Student: How does a small protein grip a site made of exposed strands and loops, where greasy side chains lie among lysines and open backbone groups? The target is a DUF3127 domain-containing protein from Prevotellaceae, and the binder has 63 residues.

Target: MQLELQGQTIPNEKIIDEDTTLVIVGLNFEPGARWQFMYNGFKISMIVKDDALMQKINEGERFGKGDAIKVKLRRIQRYNKDYRTYENKSYKIIEFYEHVIPQKPLDMFKNEQ

Starting binder: SEDDENPWFLLEDRKGEVATVRMPAKKPSAEVVAKYQRVQREGRAAGLSGYEMAEEFVRVLRQ

Tutor: It has to cover the nonpolar patches while giving partners to the polar groups it shields from water. The starting binder brings two strands and two helices to that task. All structures and binding effects here are inferred by computation, not observed. Each trial is compared with the reference, meaning the best design so far.

Student: Does E12R+R62Q damage the interface?

Tutor: Yes, predicted binding suffers. The binder's Glu12, on the first strand, hydrogen-bonds to the target's Thr21 and forms a salt bridge with its Lys70. Arg62, on the binder's second helix, only grazes the target's Met108. The variant has no reliable pose. Putting a positive arginine beside Lys70 is a plausible cause, but the two mutations are not separated.

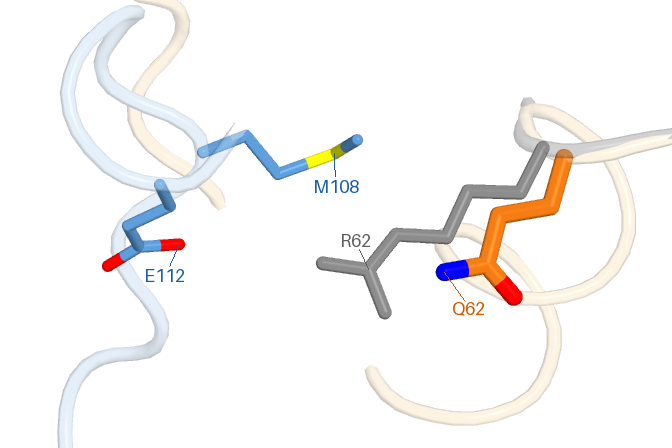
R62Q overlaid on the reference pose near the target's Met108 and Glu112, with the old side chain gray, the new one orange and target residues blue. The close-ups each come from a single predicted structure, whose polar contacts are dashed; the text counts only contacts that most of the models share.

Student: Should L10N+R22E be considered a gain-of-binding variant?

Tutor: No, it is predicted to lose binding. The binder's Leu10, on the first strand, rests on the target's Thr21 and Val23. Its Arg22, on the second, pairs backbones with the target's Leu106 and Met108 and forms a salt bridge with Asp107. No dependable pose remains. Asparagine is a polar substitute for a greasy contact, and glutamate would repel Asp107, so either could be responsible.

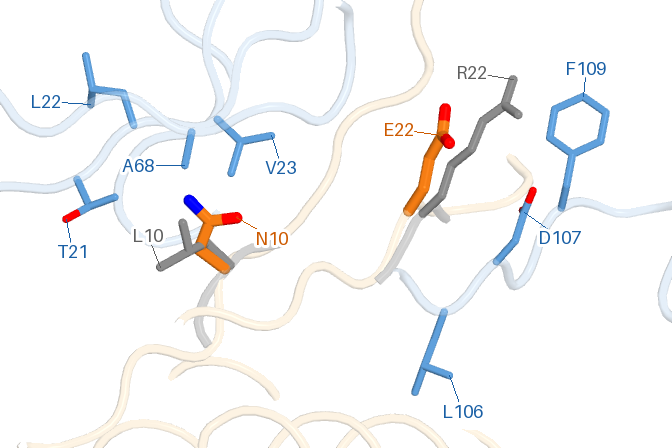
L10N+R22E overlaid on the reference pose, with target residues including Thr21, Val23 and Asp107.

Student: Is V33S+E55W likely to strengthen binding?

Tutor: No, it probably weakens it. Val33, on the binder's first helix, leans against the target's Phe42, while Glu55, on the second, just brushes the target's Leu106. The variant cannot be placed with confidence. Serine offers an aromatic ring less nonpolar surface, and tryptophan replaces a charge with bulk, but the blame cannot be divided.

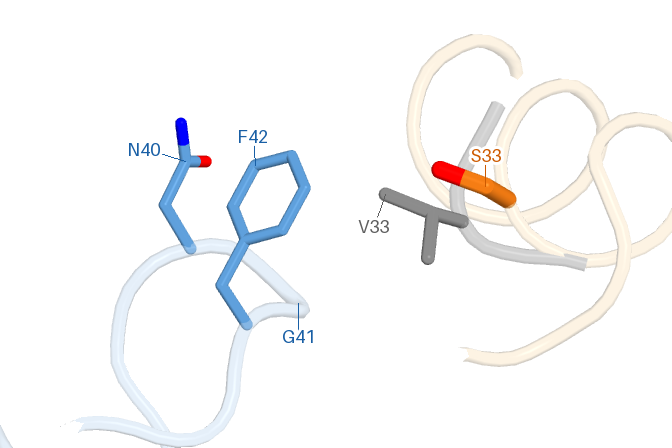
V33S overlaid on the reference pose beside the target's Asn40, Gly41 and Phe42.

Student: Does R62K harm the interface?

Tutor: No, binding likely holds. Where the binder's arginine grazed the target's Met108, lysine settles against it. Both have a long carbon stem and a positive tip, which may make them interchangeable here. The reference is unchanged.

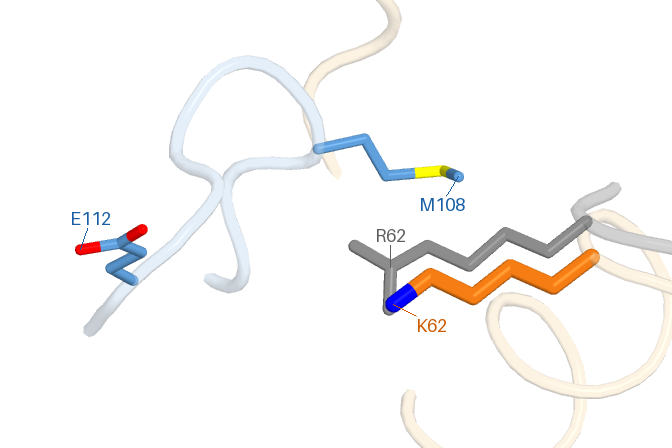
R62K with the target's Met108 and Glu112.

Student: Would V58P count as a gain in binding?

Tutor: No, the prediction is a loss. Val58, in the binder's second helix, lies against the target's Leu106 and Met108, and with proline there is no trustworthy pose. Proline cannot donate the backbone hydrogen bond a helix needs, so it may distort the surface that meets this greasy pair.

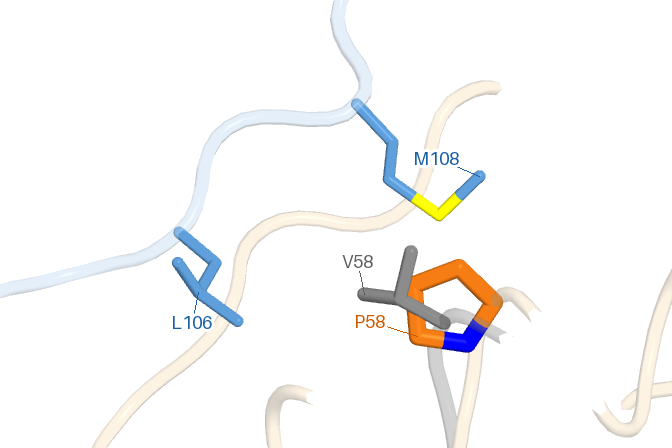
V58P overlaid on the reference pose near the target's Leu106 and Met108.

Student: Is A54R likely to strengthen binding?

Tutor: Yes, the predicted gain is large, and this becomes the reference. Ala54, on the binder's second helix, hardly reaches the target's Leu106. Arginine lies against that leucine and hydrogen-bonds to the backbone of the target's Lys104. The binder's Tyr51 and Val58 give up their packing on Leu106, yet the trade is favorable. Arginine plausibly suits this loop because its stem covers nonpolar surface while its tip satisfies exposed backbone.

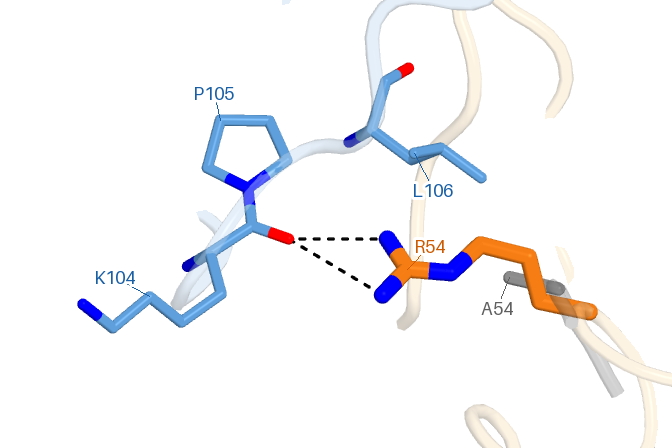
A54R with the target's Lys104, Pro105 and Leu106.

Student: Does F9N+R54V damage the interface?

Tutor: Yes, predicted binding suffers badly. Phe9, on the binder's first strand, sits against the target's Met38 and Gly41 in the starting model, and asparagine lacks its broad nonpolar face. Valine cannot reproduce Arg54's hydrogen bond to the target's Lys104 backbone. No convincing pose emerges, and both changes may contribute.

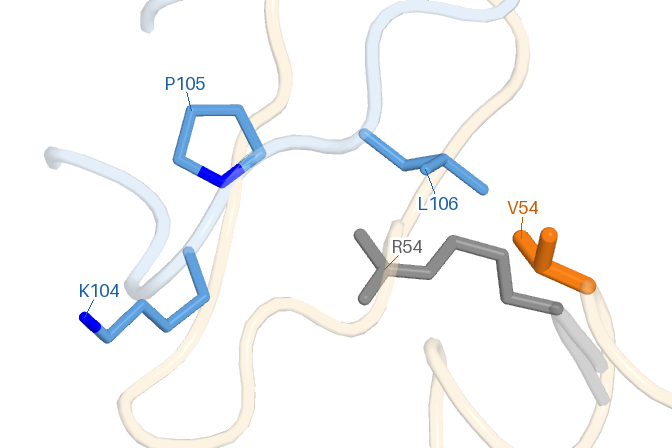
R54V overlaid on the reference pose beside the target's Lys104, Pro105 and Leu106.

Student: Should A30L be considered a gain-of-binding variant?

Tutor: Yes, it gains predicted binding and is carried forward. Ala30, on the binder's first helix, has no steady target contact, whereas leucine just reaches the target's Phe42. A longer greasy side chain suits that ring, although so light a touch may not explain the whole gain.

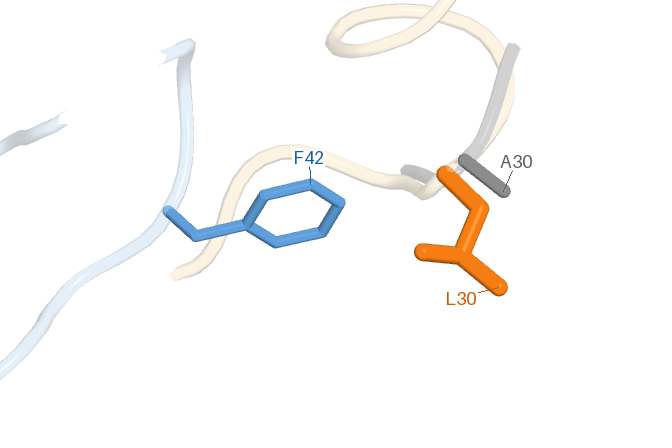
A30L with the target's Phe42.

Student: Is E55L likely to strengthen binding?

Tutor: No, it probably weakens it greatly. The binder's Glu55 has no steady target contact in the reference, yet leucine leaves the complex without a credible pose. The contacts do not explain this. Perhaps the binder needs a polar or charged side chain here to support its own structure.

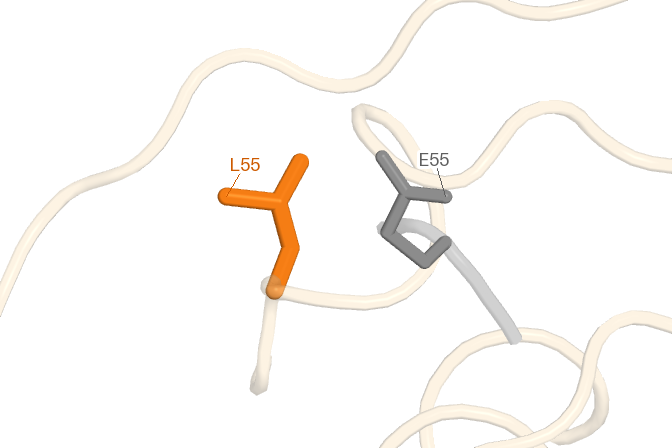
E55L overlaid on the reference pose, with no target residue close enough to draw.

Student: Does K15N hurt the interface?

Tutor: No, binding likely stays about the same, and we keep the reference. Position 15 lies in the loop between the binder's strands, and neither side chain holds a contact with the target. One polar residue seems to serve as well as the other.

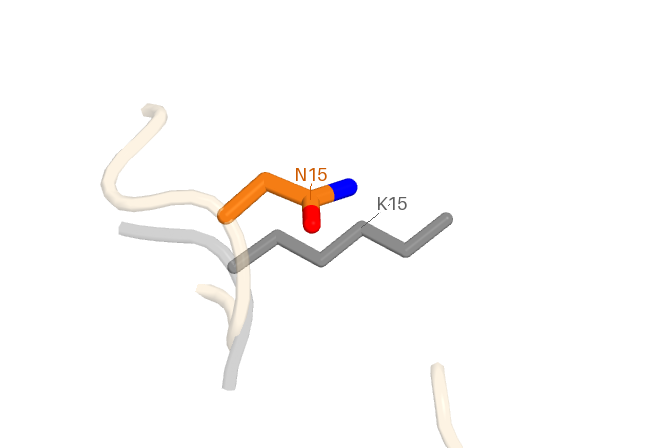
K15N, with no target residue within drawing range.

Student: Would Y51N be a gain-of-binding variant?

Tutor: No, it shows a large predicted loss. Tyr51, on the binder's second helix, skims the target's Gln103, and asparagine has no lasting contact. Elsewhere, the binder's Trp8 and Val18 gain packing on the target's Val25 and Pro102, respectively, and its Arg22 is no longer near the like charge of the target's Lys110. Those changes look helpful, so the contacts account poorly for the loss. The ring may support the binder's own packing.

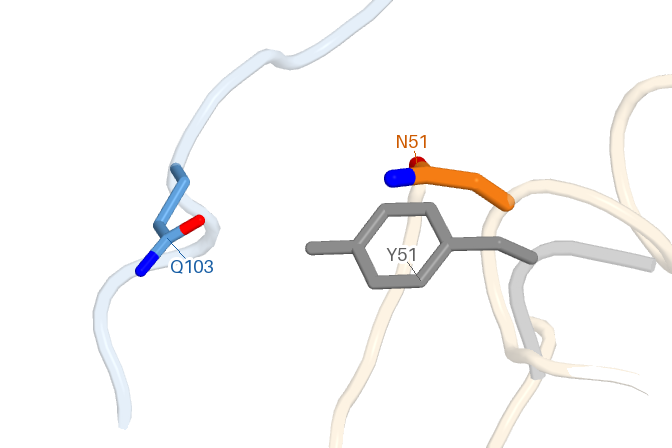
Y51N with the target's Gln103.

Student: Is W8Y likely to strengthen binding?

Tutor: No, it probably weakens it. Trp8, on the binder's first strand, spans the target's Val23, Gly66 and Pro105. Tyrosine keeps the first two but loses the proline. The binder's Val18 and Pro24 pick up the target's Pro102 and Phe109, respectively, without making up the difference. Tryptophan's larger ring system seems better at bridging the target's strands and its loop.

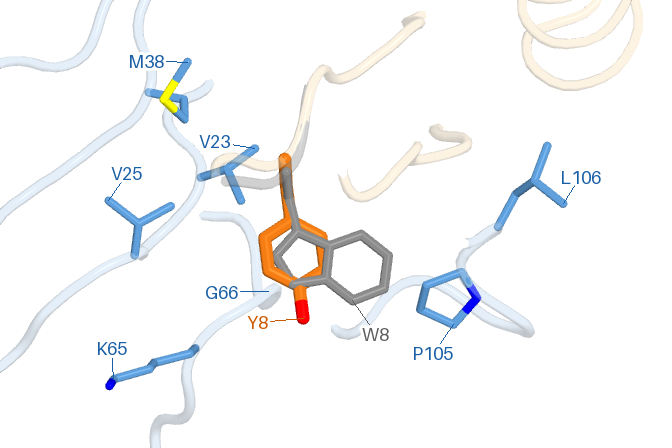
W8Y with target residues including Val23, Val25, Gly66 and Pro105.

Student: Does E2D damage the interface?

Tutor: No, binding likely holds, and the reference stays. This mutation shortens a side chain in the binder's opening loop while keeping its charge, and neither version steadily touches the target.

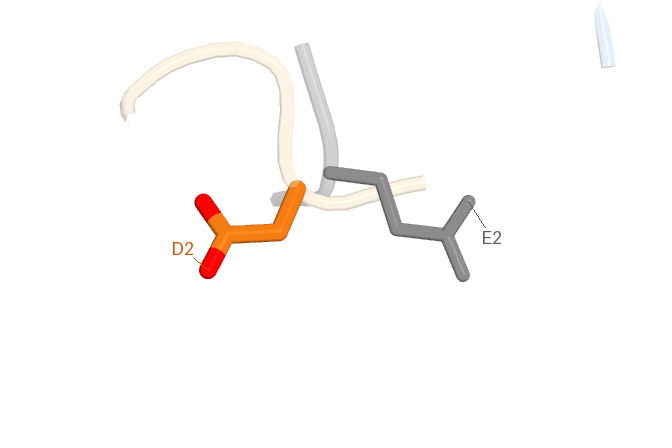
E2D, with no target residue near enough to show.

Student: Should E31A+E55L be considered a gain-of-binding variant?

Tutor: No, predicted binding falls sharply. Neither glutamate, one on each binder helix, has a steady target contact, but the variant has no reliable pose. E55L alone already does this, so it could account for the result, and we learn little about E31A.

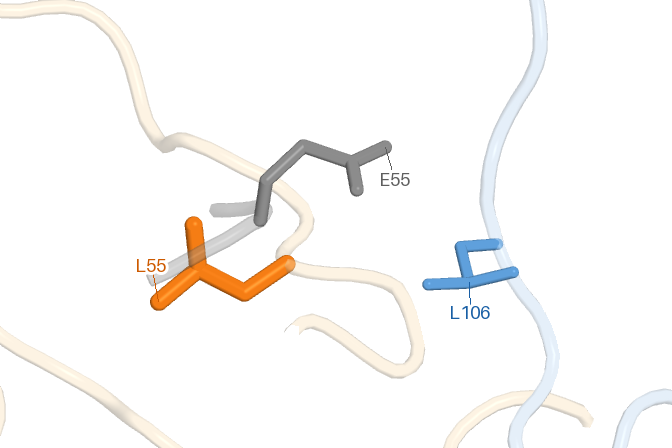
E55L overlaid on the reference pose near the target's Leu106.

Student: Is Y51K+E55Q likely to strengthen binding?

Tutor: No, it probably weakens it. The binder's Lys51 hydrogen-bonds to the target's Gln103, which tyrosine only skimmed, and Gln55, like glutamate, makes no steady contact. The binder also gains packing on the target's Pro102, Leu106 and Phe109. Added contacts evidently do not guarantee a better prediction. Losing the ring at 51 or the charge at 55 may outweigh them.

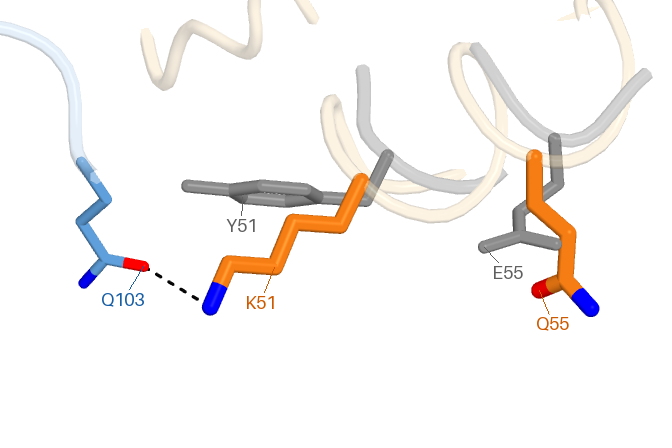
Y51K+E55Q with the target's Gln103.

Student: Does P7V+L11F damage the interface?

Tutor: No, it likely benefits binding greatly, and it becomes the reference. Both positions are on the binder's first strand. Val7 rests on the target's Met38 as proline did, and Phe11, like leucine, has no steady target contact. Elsewhere, the binder's Trp8, Val18 and Arg22 gain packing on the target's Lys65, Pro102 and Pro105, respectively. Meanwhile its Asn6 leaves the target's Phe109, its Val21 leaves Leu106, and its Gly16 loses a backbone hydrogen bond to Lys70.

Valine favors strands and restores a backbone hydrogen-bond donor, while phenylalanine could improve the binder's internal packing. Either might seat the strand better, so neither gets sole credit.

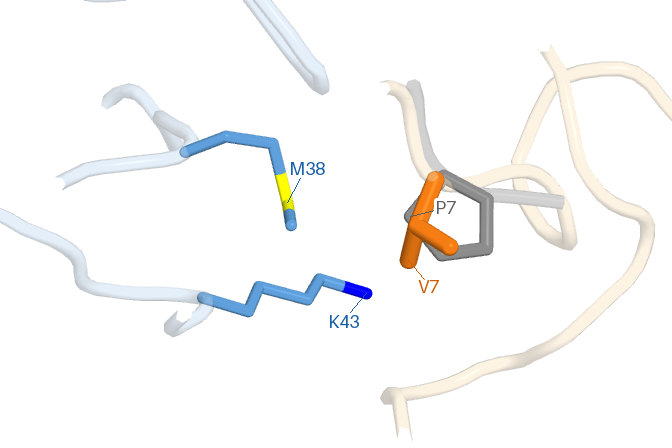
P7V with the target's Met38 and Lys43.

Student: Would Y51W count as a gain in binding?

Tutor: No, the predicted effect is neutral, so the reference stands. Tryptophan gives up the light touch that the binder's Tyr51 has on the target's Gln103, at no apparent cost. Together with the asparagine and lysine variants, this suggests that an aromatic ring matters more here than that contact.

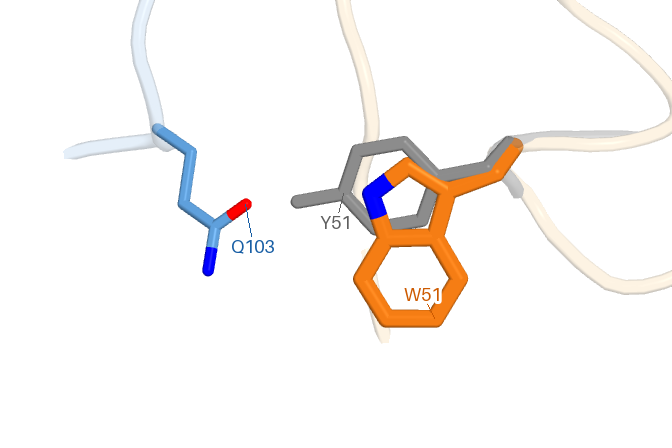
Y51W with the target's Gln103.

Student: Which design comes out best overall?

Tutor: The one carrying P7V+L11F+A30L+A54R. Its predicted binding is far better than the start's, and its modelled interface is confident.

Final binder: SEDDENVWFLFEDRKGEVATVRMPAKKPSLEVVAKYQRVQREGRAAGLSGYEMREEFVRVLRQ

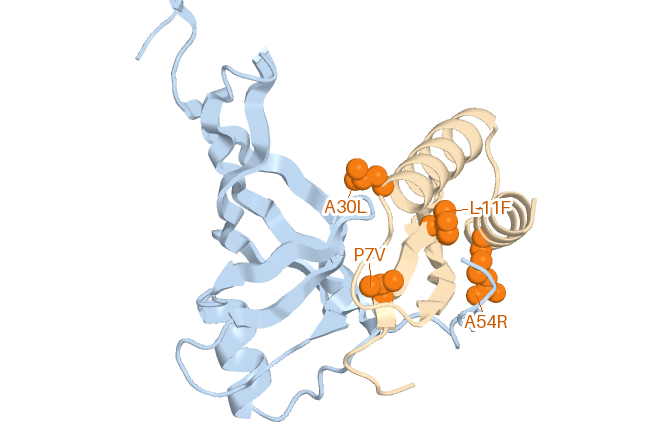
The final complex, with the target pale blue, the binder pale orange and the side chains that differ from the start as orange spheres.

Student: What does this target want from a binder?

Tutor: The predictions favor a strand that pairs backbones with the target's Leu106 and Met108, through the binder's Thr20 and Arg22, with nonpolar cover from Val21, Pro24, Val58 and Leu61. They favor a long side chain such as arginine at binder position 54, which still lies on Leu106 in the final model, although its hydrogen bond to Lys104 does not persist.

On the target's strands, they favor the binder's broad Trp8 over Val23, Val25 and Gly66, and a greasy residue at binder position 30, toward Phe42. The binder's Val7 and Phe11 are favored as a pair. Its Phe9, Leu10 and Val33 supply further packing, and its Glu12 and Arg22 complement the target's Lys70 and Asp107, though these five were changed only alongside other mutations. Binder position 62 accepts arginine or lysine, with arginine reaching the target's Glu112 in the final model.

The predictions argue against proline at binder position 58, a smaller ring at 8, leucine at 55 and giving up the aromatic ring at 51. Less certainly, they discourage reversing the charges at 12 and 22 or making the nonpolar contacts polar.